The target is a bacterial protein containing a cupin type-2 domain, and the sequence used here may be only one domain of it.

Target sequence: MEVKNIETELKNAPIDKGASIKIAKLTGDDALSIFAAEVAPHSRLNPHYHTSGIETYQVYRGTGLMRIGRPDGETAVWTDELHVKTGDCFSIPEGSVHQIVNESDAPLMVIFSCPAAHLGNDRFFVKD

The binder is a nanobody, with the starting sequence: QVQLQESGGGLVQPGGSLRLSCAASGSIADIAQLGWYRQPPGKQREWVATINSGGRTLYADSVKGRFAISRDNAKNTVYLQMNDLKPEDTAVYYCNARDLMDDSWGQGTQVTVSS

Predicted structure:
């Protein structure tokens, strides 16, 4: 088992052209993996959902907004908003559309856990 | 953002078939989700089909059983096979590529289903 440090892995994580997010796998296997993510200031991810498995979040640093809804074709029906800050923990049920938003002037860093497939073949995007 | 270009549209009779292609400017293997949308005359753009990075597909109810989305990563191309076409399928068809940050669209190709 390799030991990985959250801040080291985020610092070294590749950034896509124009991308405002860094994601690094920390540990785990196909059934349960743990990732770190850093969302740049004034940035938002495209909303998406997974058909199987829970996704848990821990806010490592910063503040943010998690929008939660259900898919409706190409869009979401938004049902909830969670205003979160450093130390907060919450879960996204399977089937729920979710979108992380950083409206602040500082990076938002989260730790999330899920089946590995949530970053691959069990991920479906809807229009923001 | 990836560049997308649709082709294969045209005029077809009801009951006919047509295959649309969407060529990407780079590898589609890295693209999380590819899809087809359409805009019928005078209406809003609507979702038709999705294929994700794992090859899983979703379809709008109006096209299930008649349309099939596929991807050929070696050719960096997404396809929409449209069978048993109906006048209601008349639209401009758009290819879409989507991931965590990007949302890219092609310019569209016209499909007209008419006697």
């Amino acid at each position: 088992m390799e030991v990985k440090n959250i801040e080291t892995e985020l610092k070294n994580a590749p950034i896509d052209k124009g991308a405002s997010i860094k994601i690094a796998k920390l540990t785990g296997d196909d059934a349960l993996s743990i990732f770190a993510a850093e969302v740049a200031p004034h940035s938002r991810l495209n909303p998406h959902y997974h058909t199987s498995g829970i996704e848990t979040y821990q806010v490592y640093r910063g503040t943010g907004l998690m929008r939660i809804g259900r898919p409706d074709g190409e869009t979401a029906v938004w049902t909830d908003e969670l205003h979160v800050k450093t130390g907060d923990c919450f879960s996204i049920p399977e089937g729920s559309v979710h979108q992380i938003v950083n409206e602040s002037d500082a990076p938002l860093m989260v730790i999330f856990s899920c089946p590995a497939a949530h970053l691959g073949n069990d991920r479906f995007f809807v229009k923001d | 953002q990836v560049q997308l270009q649709e082709s294969g549209g045209g005029l077809v009779q009801p009951g006919g078939s047509l295959r649309l292609s969407c060529a990407a400017s780079g590898s589609i293997a890295d693209i999380a989700q590819l899809g087809w949308y359409r805009q019928p005359p005078g209406k809003q753009r609507e979702w038709v089909a999705t294929i994700n990075s794992g090859g899983r597909t979703l379809y709008a109810d109006s096209v299930k059983g008649r349309f099939a989305i596929s991807r050929d990563n070696a050719k960096n191309t997404v396809y929409l096979q449209m069978n048993d076409l109906k006048p209601e399928d008349t639209a401009v068809y758009y290819c879409n590529a989507r991931d965590l940050m990007d949302d890219s669209w092609g310019q569209g190709t016209q499909v007209t289903v008419s006697s």

Both chains are numbered sequentially, so nanobody positions follow no antibody numbering scheme. The site on the target is made of loops and short pieces of strand, chiefly around Ser20 and Ile21, Leu45 and Asn46, Gly73 and Glu74, and the stretch from Gly120 onward. All structures here are models, and every effect on binding is a prediction drawn from them.

In the starting complex, the nanobody's CDR1 rests against target Phe124 and Phe125, CDR2 follows target Gly120 to Phe124, and CDR3 reaches target Leu45 and Asn46. Framework residues Tyr37 and Trp47 lie against target Glu74. Substitutions are always in the nanobody, and each mutant is built from and compared with the reference, the best design up to that point.

The first mutant combines asparagine 52 to glutamine, arginine 56 to leucine, leucine 100 to isoleucine and aspartate 102 to tyrosine, and is predicted to destabilize the complex severely. In the reference, Asn52 and Arg56 of CDR2 hydrogen-bond to the target backbone around Asn121. In CDR3, Leu100 touches target Leu45 and Phe125, and the backbone at positions 100 and 102 bonds to target Asn46. The mutant cannot be placed reliably, so the loss cannot be traced to any one substitution.

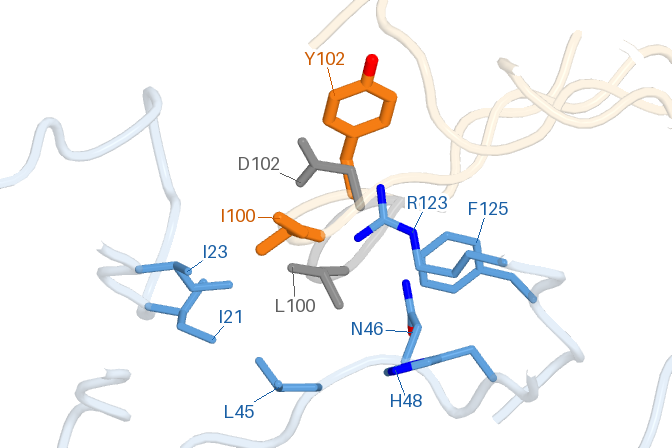
Leucine 100 to isoleucine and aspartate 102 to tyrosine, laid onto the reference pose near target Leu45, Asn46 and Phe125, with old side chains in gray, new ones in orange and target residues in blue. Dashes in these pictures mark polar contacts in a single prediction; the text follows the consensus of the predictions, so the two can differ.

Methionine 101 to leucine is predicted to leave stability essentially unchanged. The methionine in CDR3 lies against target Ala19, Ser20, Ile21 and Leu45, and leucine covers much the same patch, exchanging Ala19 for Asp16. Nanobody Asp99 and Asp102 gain salt bridges to target Lys17, with no net benefit. The patch seems to accept either medium-sized hydrophobic side chain, and methionine stays.

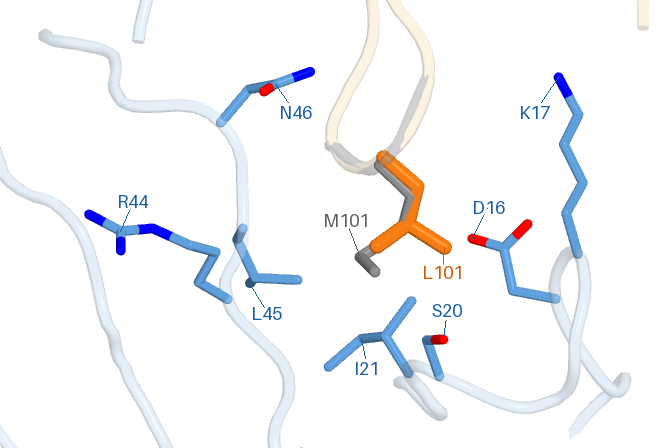
Methionine 101 to leucine beside target Asp16, Lys17, Ser20, Ile21 and Leu45.

Together, asparagine 52 to glycine, arginine 56 to leucine and leucine 100 to proline are predicted to destabilize the complex strongly. No dependable binding mode emerges. Glycine and leucine lack the polar groups with which CDR2 holds target Asn121 to Arg123, and proline has no amide hydrogen to offer where position 100 pairs with the backbone of target Asn46. Any of these could contribute.

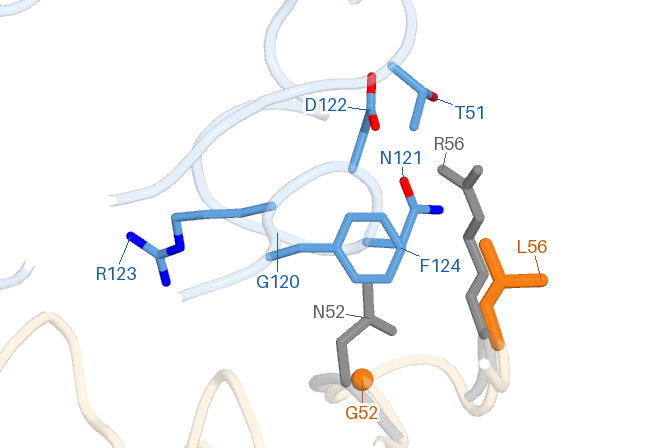
Arginine 56 to leucine and asparagine 52 to glycine, laid onto the reference pose near target Thr51 and Asn121 to Phe124.

For asparagine 52 to tyrosine with glycine 54 to arginine and aspartate 103 to serine, the prediction is again a large destabilization. In the reference, Gly54 only grazes target Asn121 and Asp103 has no lasting contact, whereas Asn52 bonds to the backbone of target Asn121 and Arg123. That makes the bulky tyrosine a plausible cause, although the mutant's position is too uncertain to confirm it.

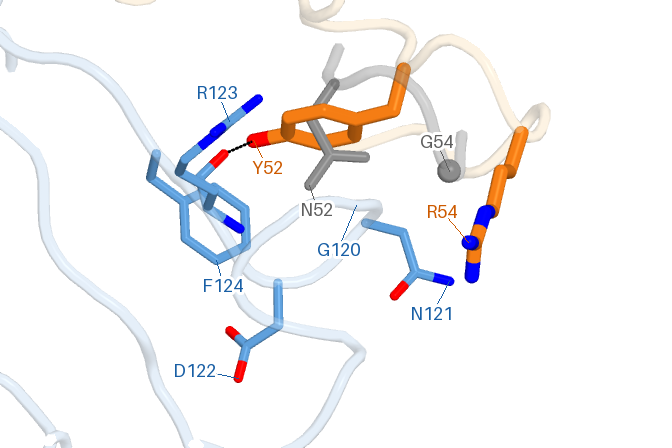
Asparagine 52 to tyrosine and glycine 54 to arginine near target Gly120 to Phe124.

Arginine 56 to glycine, made alone, is predicted to leave the complex far less stable. The arginine forms a salt bridge with target Asp122, hydrogen-bonds to Thr51 and the Asn121 backbone, and leans on Phe124. Glycine merely brushes Asn121 and Phe124. The starting interface appears to depend on this long, charged side chain.

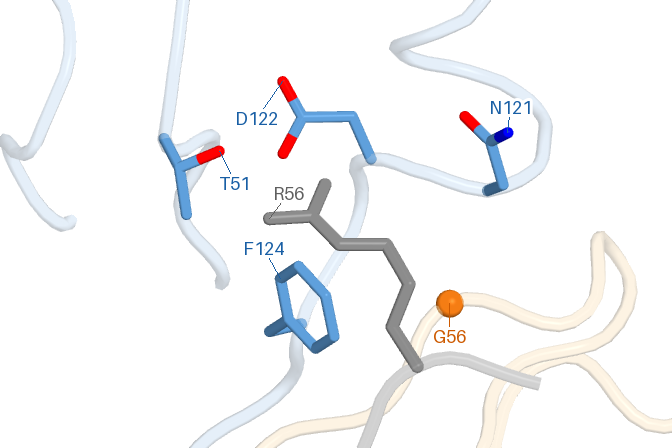
Arginine 56 to glycine near target Thr51, Asn121, Asp122 and Phe124.

Asparagine 52 to glutamine, also made alone, is predicted to destabilize the complex sharply. The models no longer settle on a pose, even though the amide is preserved and the side chain is just one methylene longer. Backbone hydrogen bonds are sensitive to distance and angle, so asparagine probably has the particular reach that suits this target loop. This substitution could by itself account for the outcome of the first mutant.

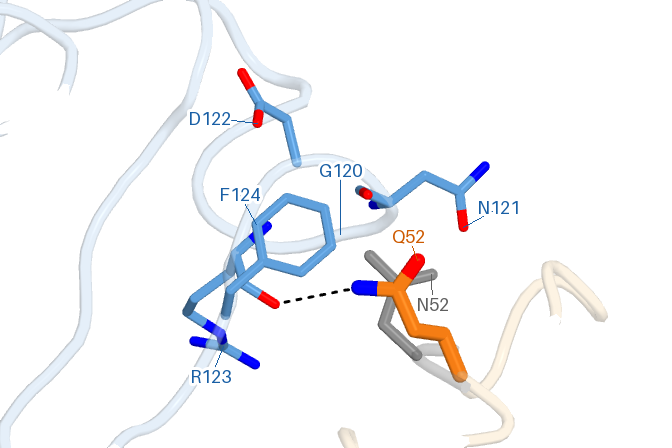
Asparagine 52 to glutamine beside target Asn121, Arg123 and Phe124.

A mutant carrying serine 53 to asparagine, arginine 56 to glycine, arginine 98 to methionine and leucine 100 to tryptophan is predicted to stabilize the complex, and it becomes the reference. Trp100 keeps the leucine's contacts and backbone pairing, and its larger ring also reaches target Ile21, Ile23, His48 and Arg123. Where Arg98 touched target Phe125, Met98 extends to Asn46, Val126 and Lys127 as well. Nanobody Tyr37, Asn96 and Asp103 now meet Lys127 too.

CDR2 meanwhile loosens, as Asn53 lacks the serine's hydrogen bond to target Gly120 and Gly56 gives up the arginine's interactions. Since that glycine was costly alone, the broader CDR3 interface probably compensates for it, though this mutant does not separate the contributions.

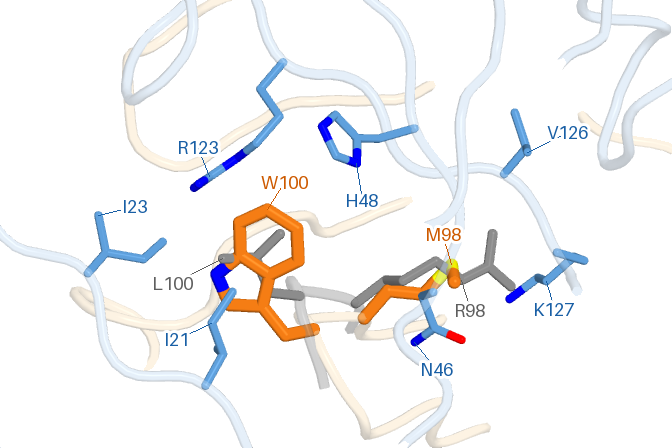
Leucine 100 to tryptophan and arginine 98 to methionine among target Ile21, Ile23, Asn46, His48, Arg123, Val126 and Lys127.

Leucine 34 to phenylalanine, methionine 101 to phenylalanine and aspartate 102 to threonine are jointly predicted to stabilize the complex further, and all are carried forward. Met101 in the reference touches target Ser20 and Leu45, while the phenylalanine ring also covers Ala19, Ile21 and Arg44. Thr102 retains the backbone hydrogen bond to target Asn46, and position 34 stays off the interface. Nearby, Trp100 trades target Ile21 for Leu119. Wider coverage by Phe101 is a reasonable explanation, but it is not tested alone.

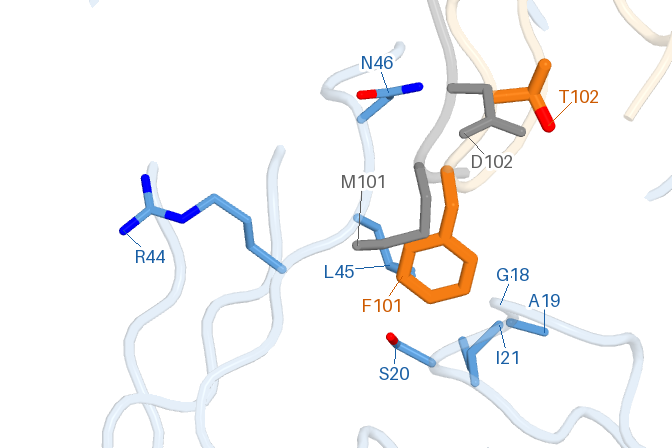
Methionine 101 to phenylalanine and aspartate 102 to threonine near target Ala19 to Ile21 and Arg44 to Asn46.

With glycine 56 to proline, asparagine 96 to alanine and aspartate 99 to asparagine, a large destabilization is predicted. Alanine cannot make the hydrogen bond from Asn96 to target Lys127, and proline may constrain CDR2 where glycine sat lightly against target Phe124. Asp99 bonds to target Asn46 through its backbone, which asparagine could in principle preserve. Without a trustworthy pose, these possibilities remain unresolved.

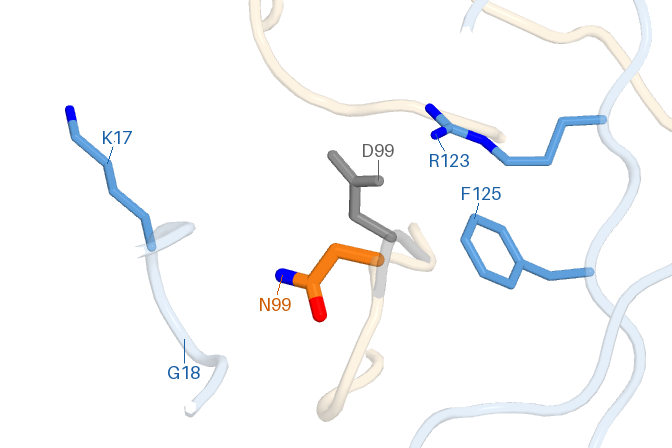
Aspartate 99 to asparagine, shown with target Lys17, Gly18, Arg123 and Phe125.

Tryptophan 100 to tyrosine is predicted to destabilize the complex greatly. Tyrosine keeps the backbone pairing with target Asn46 and the contacts with Ile23, Leu45 and Phe125, and it hydrogen-bonds to Arg123. However, it no longer lies against His48 or Leu119, and neighboring Phe101 loses target Arg44. The pocket seems to need the broad indole ring, for which a smaller ring with a polar tip is a poor replacement.

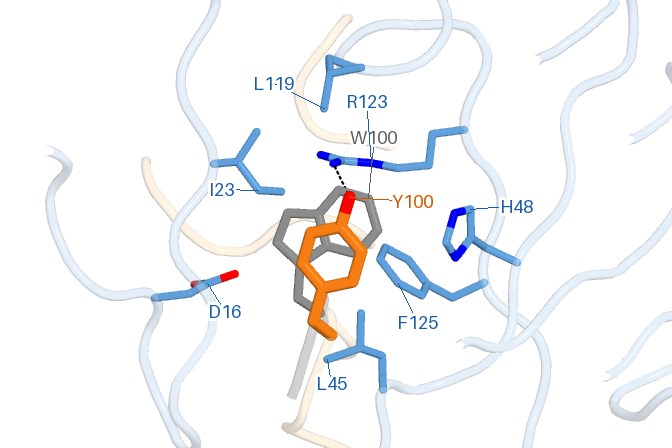
Tryptophan 100 to tyrosine among target Ile23, Leu45, His48, Leu119, Arg123 and Phe125.

The substitution of glycine 54 to phenylalanine is predicted to destabilize the complex. The ring settles against target Gly120 and Asn121, where glycine made little contact, and nanobody Arg45 gains a salt bridge to target Glu74. Yet Tyr37 and Asn96 lose target Lys127, and Trp47 loses Glu74. Added bulk in CDR2 may shift the nanobody enough to cost more elsewhere than it gains locally.

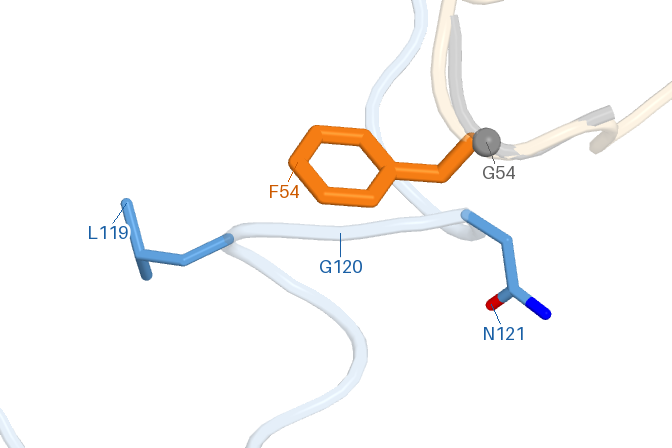
Glycine 54 to phenylalanine near target Leu119, Gly120 and Asn121, with the reference nanobody laid onto the new pose.

Combining asparagine 52 to lysine, asparagine 53 to serine, phenylalanine 101 to leucine and threonine 102 to tyrosine is predicted to destabilize the complex heavily. In the reference, Asn52 and Asn53 bond to the backbone of target Arg123 and Gly120, respectively, while Phe101 and Thr102 engage the region around target Leu45. The mutant finds no convincing placement. Ser53 and Leu101 were both accommodated earlier, so suspicion falls more on Lys52 or Tyr102.

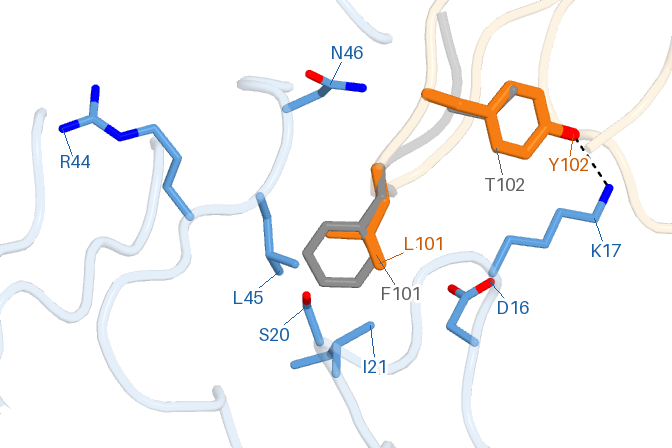
Phenylalanine 101 to leucine and threonine 102 to tyrosine near target Ser20, Ile21 and Arg44 to Asn46.

Methionine 98 to arginine restores the starting residue and is predicted to make the complex much less stable. Arginine forms a salt bridge with target Glu74 and still touches Phe125, but gives up Asn46 and Lys127. Nanobody Tyr37 and Asn96 also lose Lys127. A positive charge here probably discourages the lysine from approaching, whereas neutral methionine can lie alongside it.

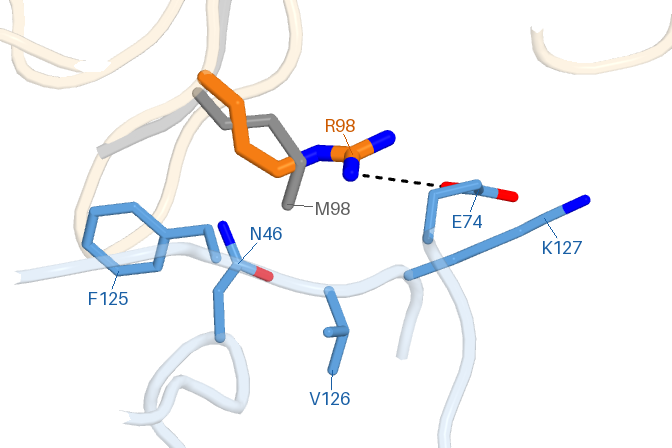
Methionine 98 to arginine near target Asn46, Glu74, Phe125 and Lys127.

A steep drop in stability is predicted for asparagine 52 to arginine with threonine 57 to serine and aspartate 99 to serine. Arg52 still rests on target Phe124 but lacks the hydrogen bond to the Arg123 backbone. Ser57 loses only a glancing contact, Ser99 keeps the backbone bond to target Asn46, and nanobody Asp30 comes near the like-charged target Asp16. The lost bond at position 52 is the likeliest cause, consistent with the other replacements there.

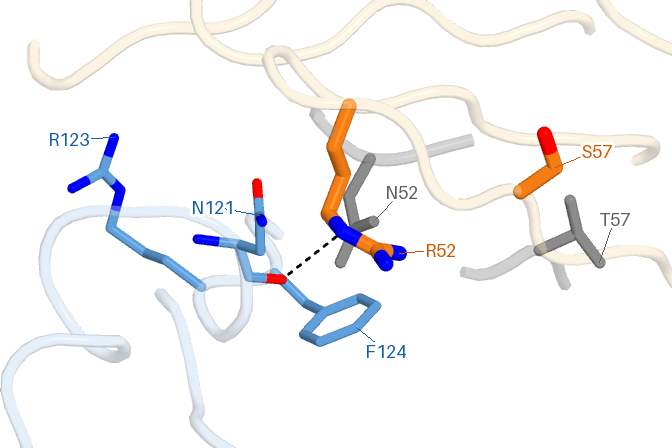
Asparagine 52 to arginine and threonine 57 to serine near target Asn121, Arg123 and Phe124.

Alanine 29 to aspartate is predicted to stabilize the complex and is adopted. The alanine in CDR1 has no persistent target contact, and the aspartate sits near target Asp16, which would ordinarily be repulsive. Nanobody Ile31 gains contact with target Phe125 and Met98 with Val126, while Trp100 loses Leu119. The benefit may be indirect, as the aspartate's own contacts do not explain it.

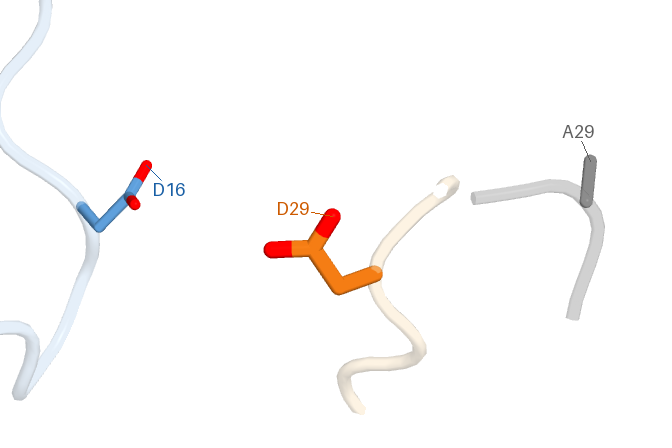
Alanine 29 to aspartate near target Asp16, with the reference nanobody laid onto the new pose.

This mutant is the best design overall, with a confidently modeled interface and a complex predicted to be far more stable than the starting one. It carries Asp29, Phe34, Asn53, Gly56, Met98, Trp100, Phe101 and Thr102.

Final sequence: QVQLQESGGGLVQPGGSLRLSCAASGSIDDIAQFGWYRQPPGKQREWVATINNGGGTLYADSVKGRFAISRDNAKNTVYLQMNDLKPEDTAVYYCNAMDWFTDSWGQGTQVTVSS

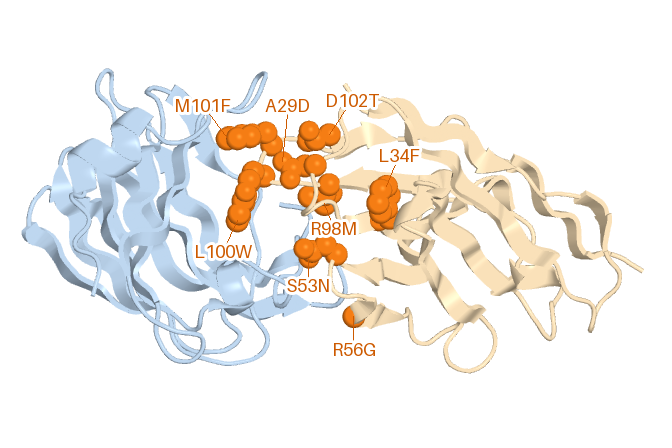
The whole final complex, with the target in pale blue, the nanobody in pale orange and side chains that differ from the start as orange spheres.

For this target, the predictions favor a CDR3 whose backbone bonds to target Asn46 while large nonpolar side chains cover the surrounding surface. Nanobody position 100 prefers tryptophan, set among target Ile23, Leu45, His48, Arg123 and Phe125. Position 98 prefers neutral methionine, alongside target Phe125 to Lys127, with nanobody Tyr37, Asn96 and Asp103 also engaging that lysine. Position 101 accepts hydrophobic residues against target Ile21 and Leu45, with phenylalanine in the best design. In CDR2, the models favor asparagine at 52 for bonding to the target backbone, and glycine over phenylalanine at 54.

The predictions argue against replacing Asn52, shrinking Trp100 to tyrosine, placing arginine at 98, or removing Arg56 without compensating contacts. A new salt bridge or hydrogen bond is not expected to help when it comes at the cost of close packing elsewhere.